# Shaping a minibinder against a Stage 0 sporulation protein A homolog

The site on this bacterial Stage 0 sporulation protein A homolog posed a mixed chemical problem. Aromatic and aliphatic side chains lay beside the exposed backbone of a strand, with acidic and basic groups nearby. A binder had to cover the nonpolar surface while giving the polar groups suitable partners.

Target sequence: MAISILIVDNDEITRDILFRLVSNSLPSAILHVTARFELALYLCETFQVDILVTTTSMPPTSSNDMIEAVRGIKYNPTKIIIMTSSGDQKVLDKLSDIPNTYIIQKPINMNELIDLIKEKIAEIEIGRLGQSRSTL

Starting 72-residue minibinder: EEFEFADNEAVEYLPTFSAEELKKIFEIATGKDKPFKGNYKLDQIYEKDDIFYLKVVDEKGKEILYKGKSKQ

Computed backbone of the complex, before any changes:
Amino acid sequence: MAISILIVDNDEITRDILFRLVSNSLPSAILHVTARFELALYLCETFQVDILVTTTSMPPTSSNDMIEAVRGIKYNPTKIIIMTSSGDQKVLDKLSDIPNTYIIQKPINMNELIDLIKEKIAEIEIGRLGQSRSTL
Amino acid sequence: EEFEFADNEAVEYLPTFSAEELKKIFEIATGKDKPFKGNYKLDQIYEKDDIFYLKVVDEKGKEILYKGKSKQ
């Protein structure tokens, strides 16, 4: 089964860079890119997003509200990668305590981001193989 | 003019969206009410230069690109 990745960022330059990075590095992934938290939440509610890459602050809706709403979706195993500019260790610790949630600090190291995405894909694929143990 | 979508290697795994769901996606992104004539597989969503792009695949496997001005 293909891995679905959703990128949310209101900065067009960042969206374009991340789109090119992910599509070139992971050409078999289903990739969606949006500027809008409202659309991102609707997509997470409507189909299985495997990996959500988002930023922590986007007016008019904060990413924290979106992340909380995604975590509230029933049976939601979505892995969330948060790109944050916060240097506050208490904020970083609280975000890291959220299940299936991972932090990358801005300015974004693109190799670090793609390596983290690949790591989470591998975890998802291993989990899927463990569920498919029927031998006939 | 030359927008380059991701490679379409996973078409058989694309989720099918109803006309109502596609209408909602388009309305959220553009603020416009657009009727869709049927269900489509959702291939890719993207935004660039204030244009929202919605690439879908119909029941015959034909790729269709819808676009509209992004909501400000």

All structures and outcomes described here were predicted by a model, and none was measured experimentally. Each trial made one substitution in the current lead, initially the starting minibinder, and was compared with that lead.

## The loops, first helix and first strand

Trial 1 changed leucine 14 to phenylalanine, in a binder loop where the leucine rested against the target's Ile30. The substitution was predicted to be neutral and was not kept. The ring met the same isoleucine, and binder Glu47 gained a hydrogen bond to target Thr34, with no net benefit.

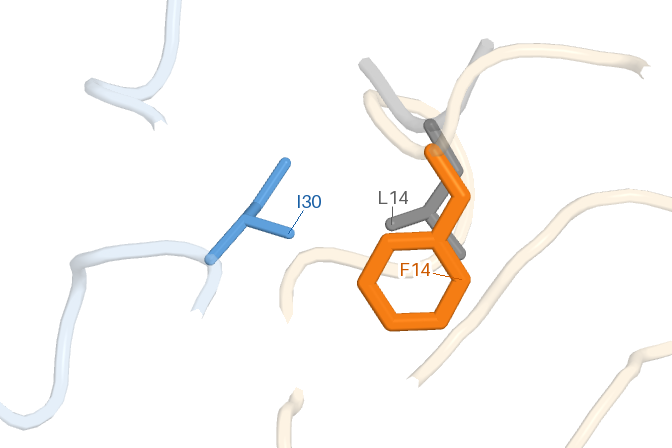
Leucine 14 to phenylalanine beside Ile30, with the old side chain gray, the new one orange and the target blue. Here and below, any dashes link polar atoms that lie close in one sampled model; only those that persist from model to model count as bonds in the text.

Serine 70 to glutamate, in trial 2, altered a loop residue that only grazed the target's Arg36. The modelled interface deteriorated. Glu70 remained marginal, brushing Ala35 and Arg36. Binder Glu47 gained contacts with target Thr34 and Ala35 but lost its salt bridge to Arg36, and binder Tyr46 lost its hydrogen bond to target Asp16. Those losses may have outweighed the gains.

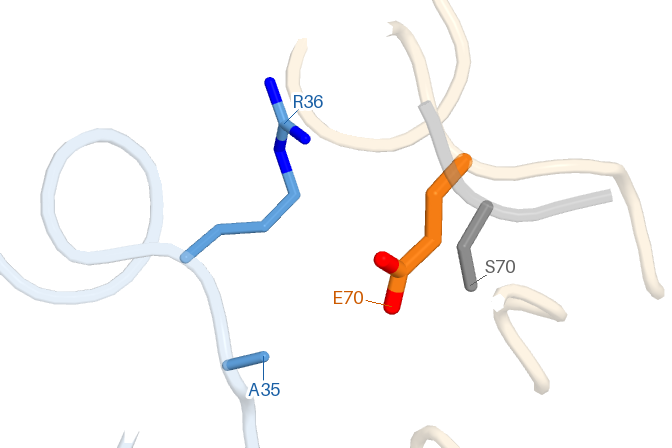
Serine 70 to glutamate, with target Ala35 and Arg36.

Trial 3 took isoleucine 28 to alanine in the binder's first helix, where the isoleucine nestled against target Glu38, Leu39 and Tyr42. The modelled interaction got far weaker, and the binder could not be placed reliably. A methyl group probably left too much of this helical surface uncovered.

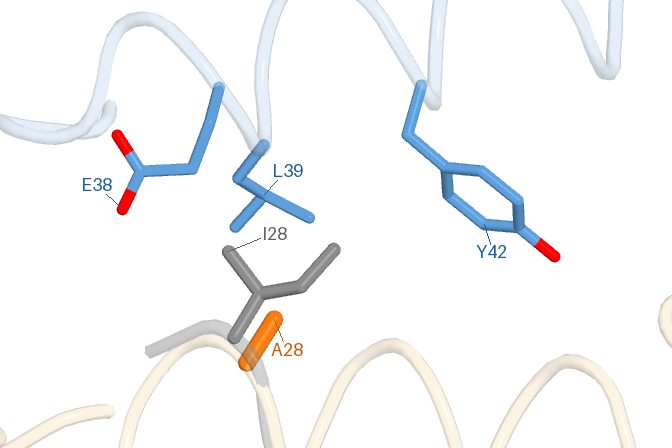
Isoleucine 28 to alanine, with target Glu38, Leu39 and Tyr42.

In the binder's first strand, trial 4 changed lysine 48 to histidine. The lysine had formed a salt bridge with target Asp16. Predicted binding was essentially unchanged, and the lead stood. His48 hydrogen-bonded to both Glu12 and Asp16, apparently a fair exchange for the ion pair.

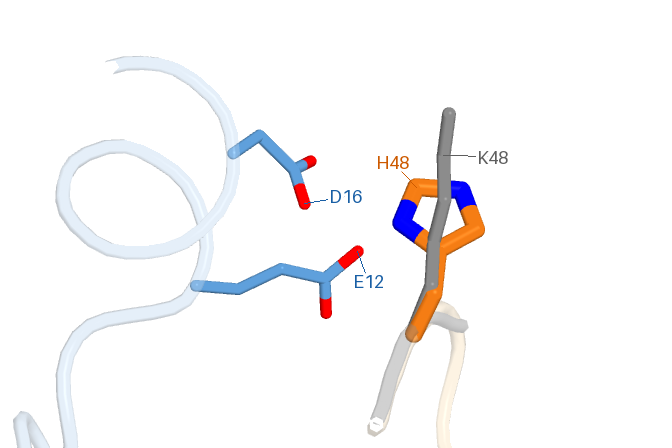
Lysine 48 to histidine, with target Glu12 and Asp16.

## The loop facing the target's N-terminus

Trial 5 changed tyrosine 13 to glutamate, replacing a ring that leaned on the target's Ala2. The variant came out ahead in the prediction and became the current lead. Glu13 lay against both Met1 and Ala2 and hydrogen-bonded to the Ala2 backbone. Its flexible stem likely preserved packing while delivering a carboxylate to an available backbone NH.

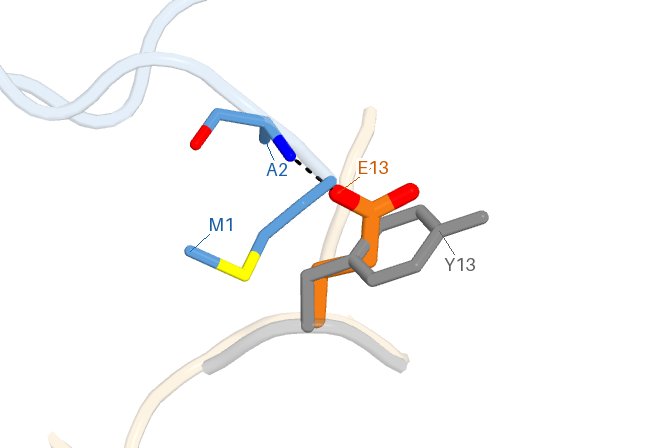
Tyrosine 13 to glutamate, with target Met1 and Ala2.

Leucine 14 to phenylalanine returned in trial 6, now next to Glu13, with the leucine still touching target Ile30. This time it was predicted to impair binding. Phe14 kept the Ile30 contact, so the contacts did not explain the decline. The same substitution can evidently score differently once its neighbor has changed.

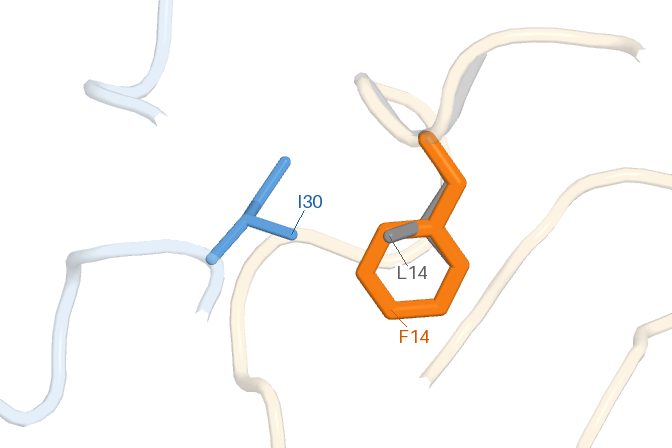
Leucine 14 to phenylalanine, with target Ile30.

## The first helix and the outlying loops

Trial 7 changed alanine 29 to serine at a helix position whose backbone hydrogen-bonded to target Arg36. The modelled interface held steady, and alanine stayed. Serine preserved that bond and was presumably small enough to fit. Elsewhere, binder Ile45 picked up contact with target Leu39, and binder Lys48 was no longer near the like-charged target Arg20.

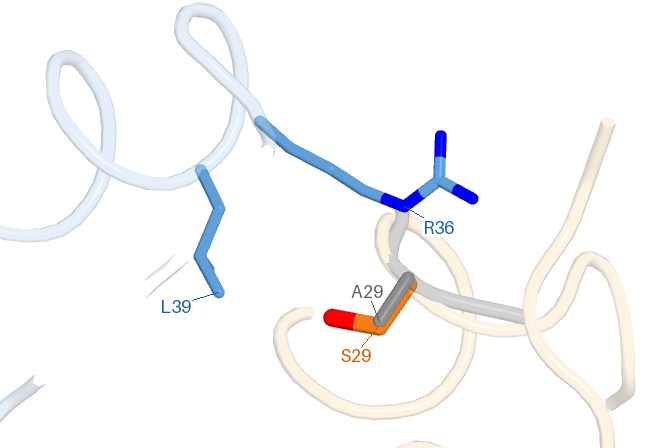
Alanine 29 to serine, with target Arg36 and Leu39.

Isoleucine 28 to tryptophan, in trial 8, revisited the side chain lying against target Glu38, Leu39 and Tyr42. It was predicted to be strongly deleterious. No dependable binding arrangement emerged, suggesting that the indole was too bulky to sit between the helices.

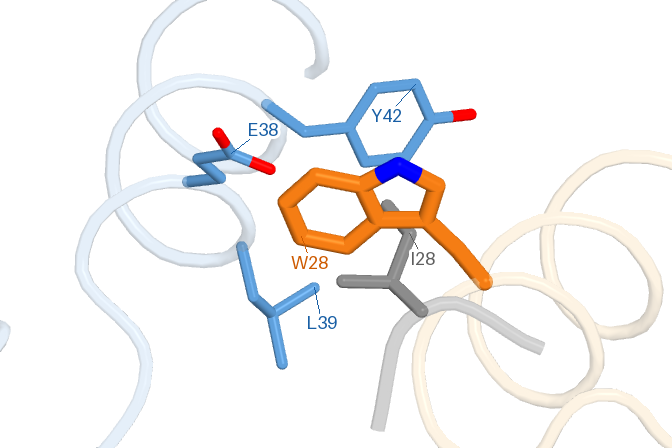
Isoleucine 28 to tryptophan, with target Glu38, Leu39 and Tyr42.

Trial 9 reversed a charge with aspartate 7 to lysine, in a loop that just skimmed the target's Pro27. The prediction hardly moved, and the lead was retained. Lys7 was equally peripheral, probably too far from any charged partner to matter.

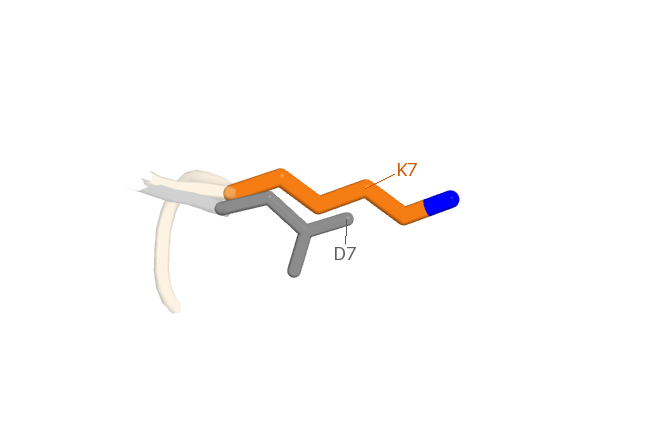
Aspartate 7 to lysine, with no target residue near enough to draw.

Near the binder's C-terminus, trial 10 changed lysine 71 to tryptophan. The lysine's backbone had hydrogen-bonded to target Arg36. The modelled interaction got weaker. That bond survived, but the ring found no packing partner, and binder Phe17 lost contact with target Leu43, perhaps through a small shift of the binder.

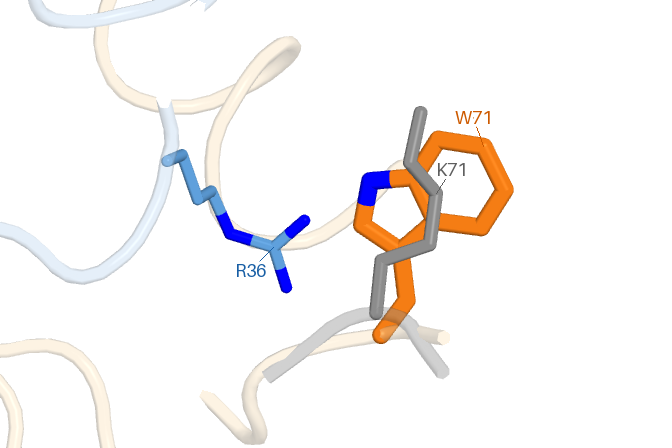
Lysine 71 to tryptophan, with target Arg36.

Trial 11 took alanine 29 to arginine, at the residue whose backbone engaged target Arg36. The variant came out far behind in the prediction, which left its position on the target uncertain. Since serine had been tolerated, crowding by the long side chain was a plausible cause, possibly compounded by repulsion from Arg36.

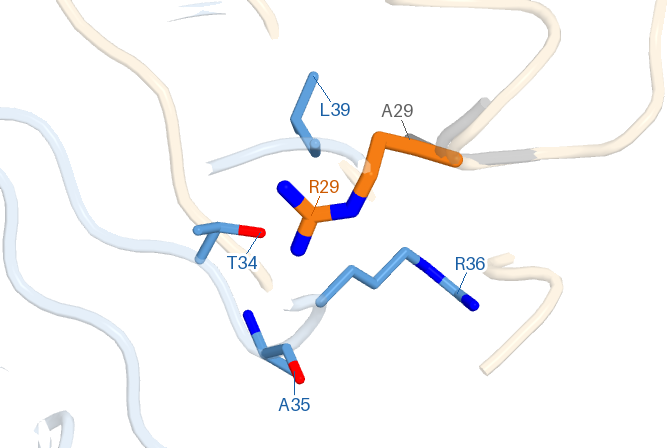
Alanine 29 to arginine, overlaid on the earlier design's pose, with target Thr34, Ala35, Arg36 and Leu39.

## Loop position 13 and helix position 28

Glutamate 13 to asparagine, in trial 12, replaced the side chain that touched target Met1 and Ala2 and bonded to the Ala2 backbone. The modelled interface deteriorated. Asn13 scarcely reached either residue, and the hydrogen bond disappeared. Polarity alone seemed insufficient: the position apparently needed glutamate's reach, its charge or both.

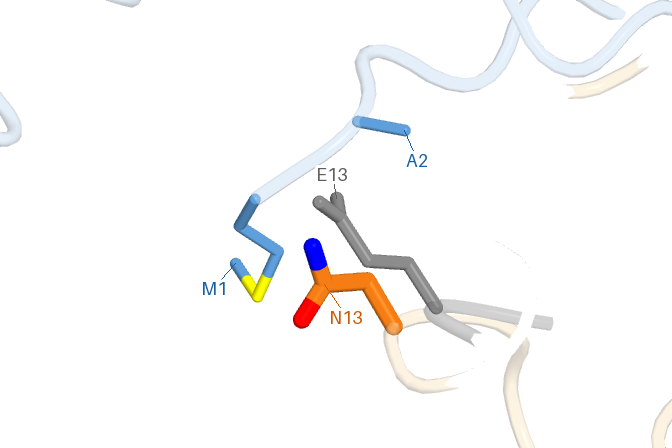
Glutamate 13 to asparagine, with target Met1 and Ala2.

Trial 13 changed isoleucine 28 to valine, trimming one carbon from the side chain that met target Glu38, Leu39 and Tyr42. This was predicted to impair binding, though less severely than alanine or tryptophan. Val28 held Glu38 and Leu39 but lost Tyr42. Together, the variants pointed to a space closely matched to isoleucine.

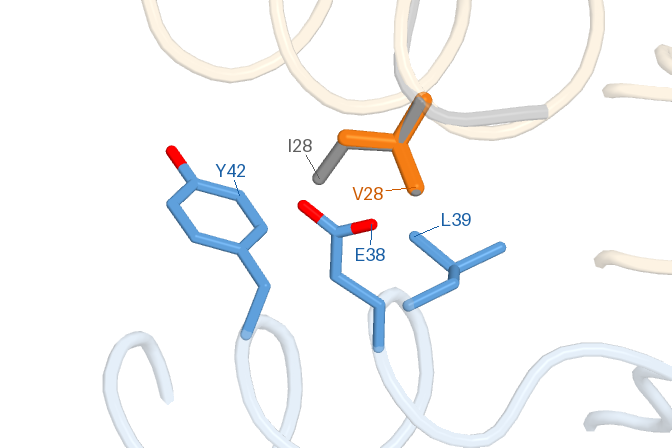
Isoleucine 28 to valine, with target Glu38, Leu39 and Tyr42.

## The first strand and the binder's N-terminal loop

Trial 14 changed tyrosine 46 to leucine. In the current lead, this strand residue lay against target Phe19 and Val33. The modelled interaction got stronger, and the variant became the new lead. Leu46 kept both contacts, while binder Glu47 gained a backbone-to-backbone hydrogen bond with Val33 and a hydrogen bond to target Thr34. The smaller side chain may have let the strands pair more closely. The Thr34 bond alone was an unlikely explanation, having appeared earlier without benefit.

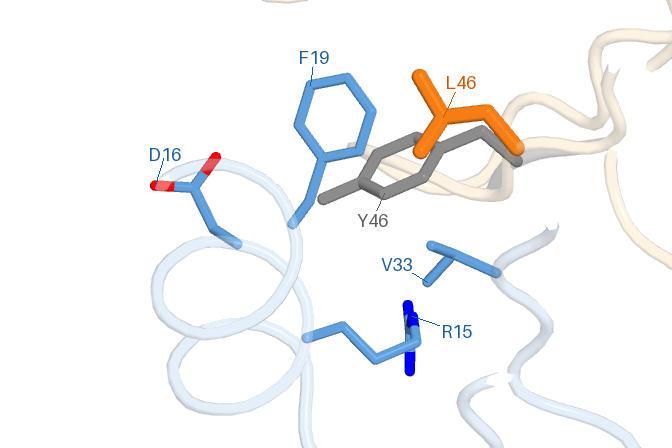
Tyrosine 46 to leucine, with target Arg15, Asp16, Phe19 and Val33.

Alanine 6 to serine, in trial 15, concerned a loop residue with no persistent target contact. It was predicted to be neutral and was not adopted. The added hydroxyl likewise found no lasting partner on the target.

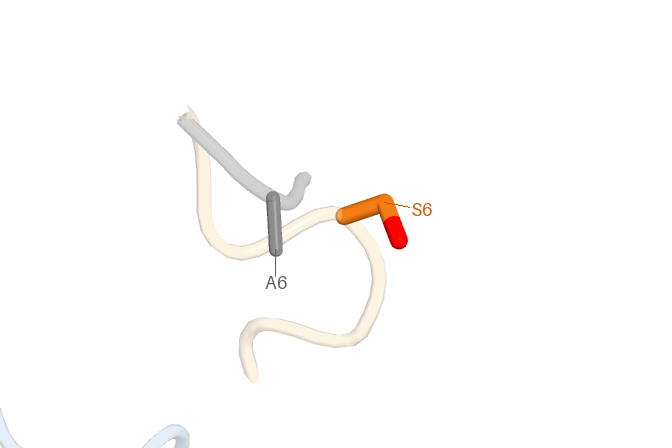
Alanine 6 to serine, with no target residue within drawing range.

Trial 16 changed phenylalanine 5 to glutamate, at another loop position lacking stable contact with the target. Predicted binding stayed about level, leaving the lead in place. Glu5 also remained outside the interface, which probably explained why so large a chemical change mattered so little.

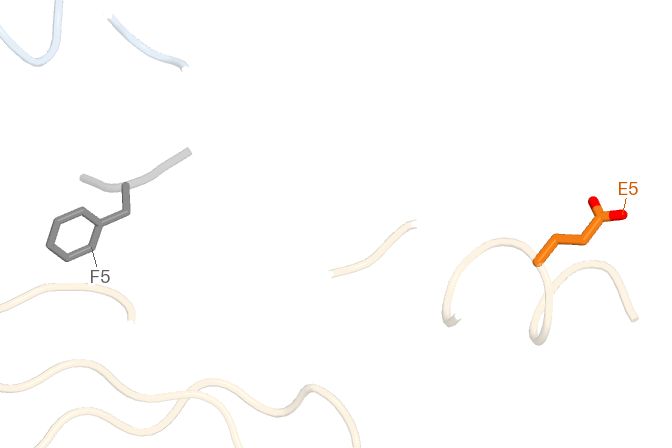
Phenylalanine 5 to glutamate, with the old binder overlaid on the new pose and no target residue close enough to draw.

## The whole interface

The best design carried tyrosine 13 to glutamate and tyrosine 46 to leucine. It came out far ahead of the starting minibinder in the prediction, with a confidently modelled interface.

Final sequence: EEFEFADNEAVEELPTFSAEELKKIFEIATGKDKPFKGNYKLDQILEKDDIFYLKVVDEKGKEILYKGKSKQ

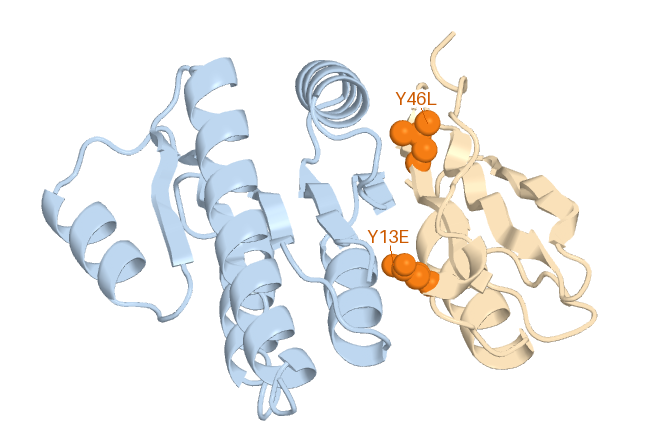
The final complex, with the target pale blue, the binder pale orange and the substituted side chains as orange spheres.

Against the target's Leu39, Tyr42, Leu43 and Phe47, the models placed a nonpolar binder surface made of Pro15, Phe17, Ile25 and Ile28. Only position 28 was varied, and the predictions favored isoleucine over both smaller and larger residues. Next door, position 29 suited a small side chain, alanine or serine, with its backbone bonded to target Arg36.

Along the target's strand, the predictions favored backbone pairing of binder Ile45 and Glu47 with target Val33, with leucine at position 46 covering target Phe19 and Val33. Either lysine or histidine at 48 served target Asp16. At the target's N-terminus, they favored glutamate at binder position 13, reaching the Ala2 backbone, with leucine retained at 14.

The predictions argued against resizing Ile28, shortening Glu13 to asparagine, or placing arginine at 29, glutamate at 70 or tryptophan at 71. The substitutions tried at binder positions 5 to 7, outside the main interface, offered no computed gain.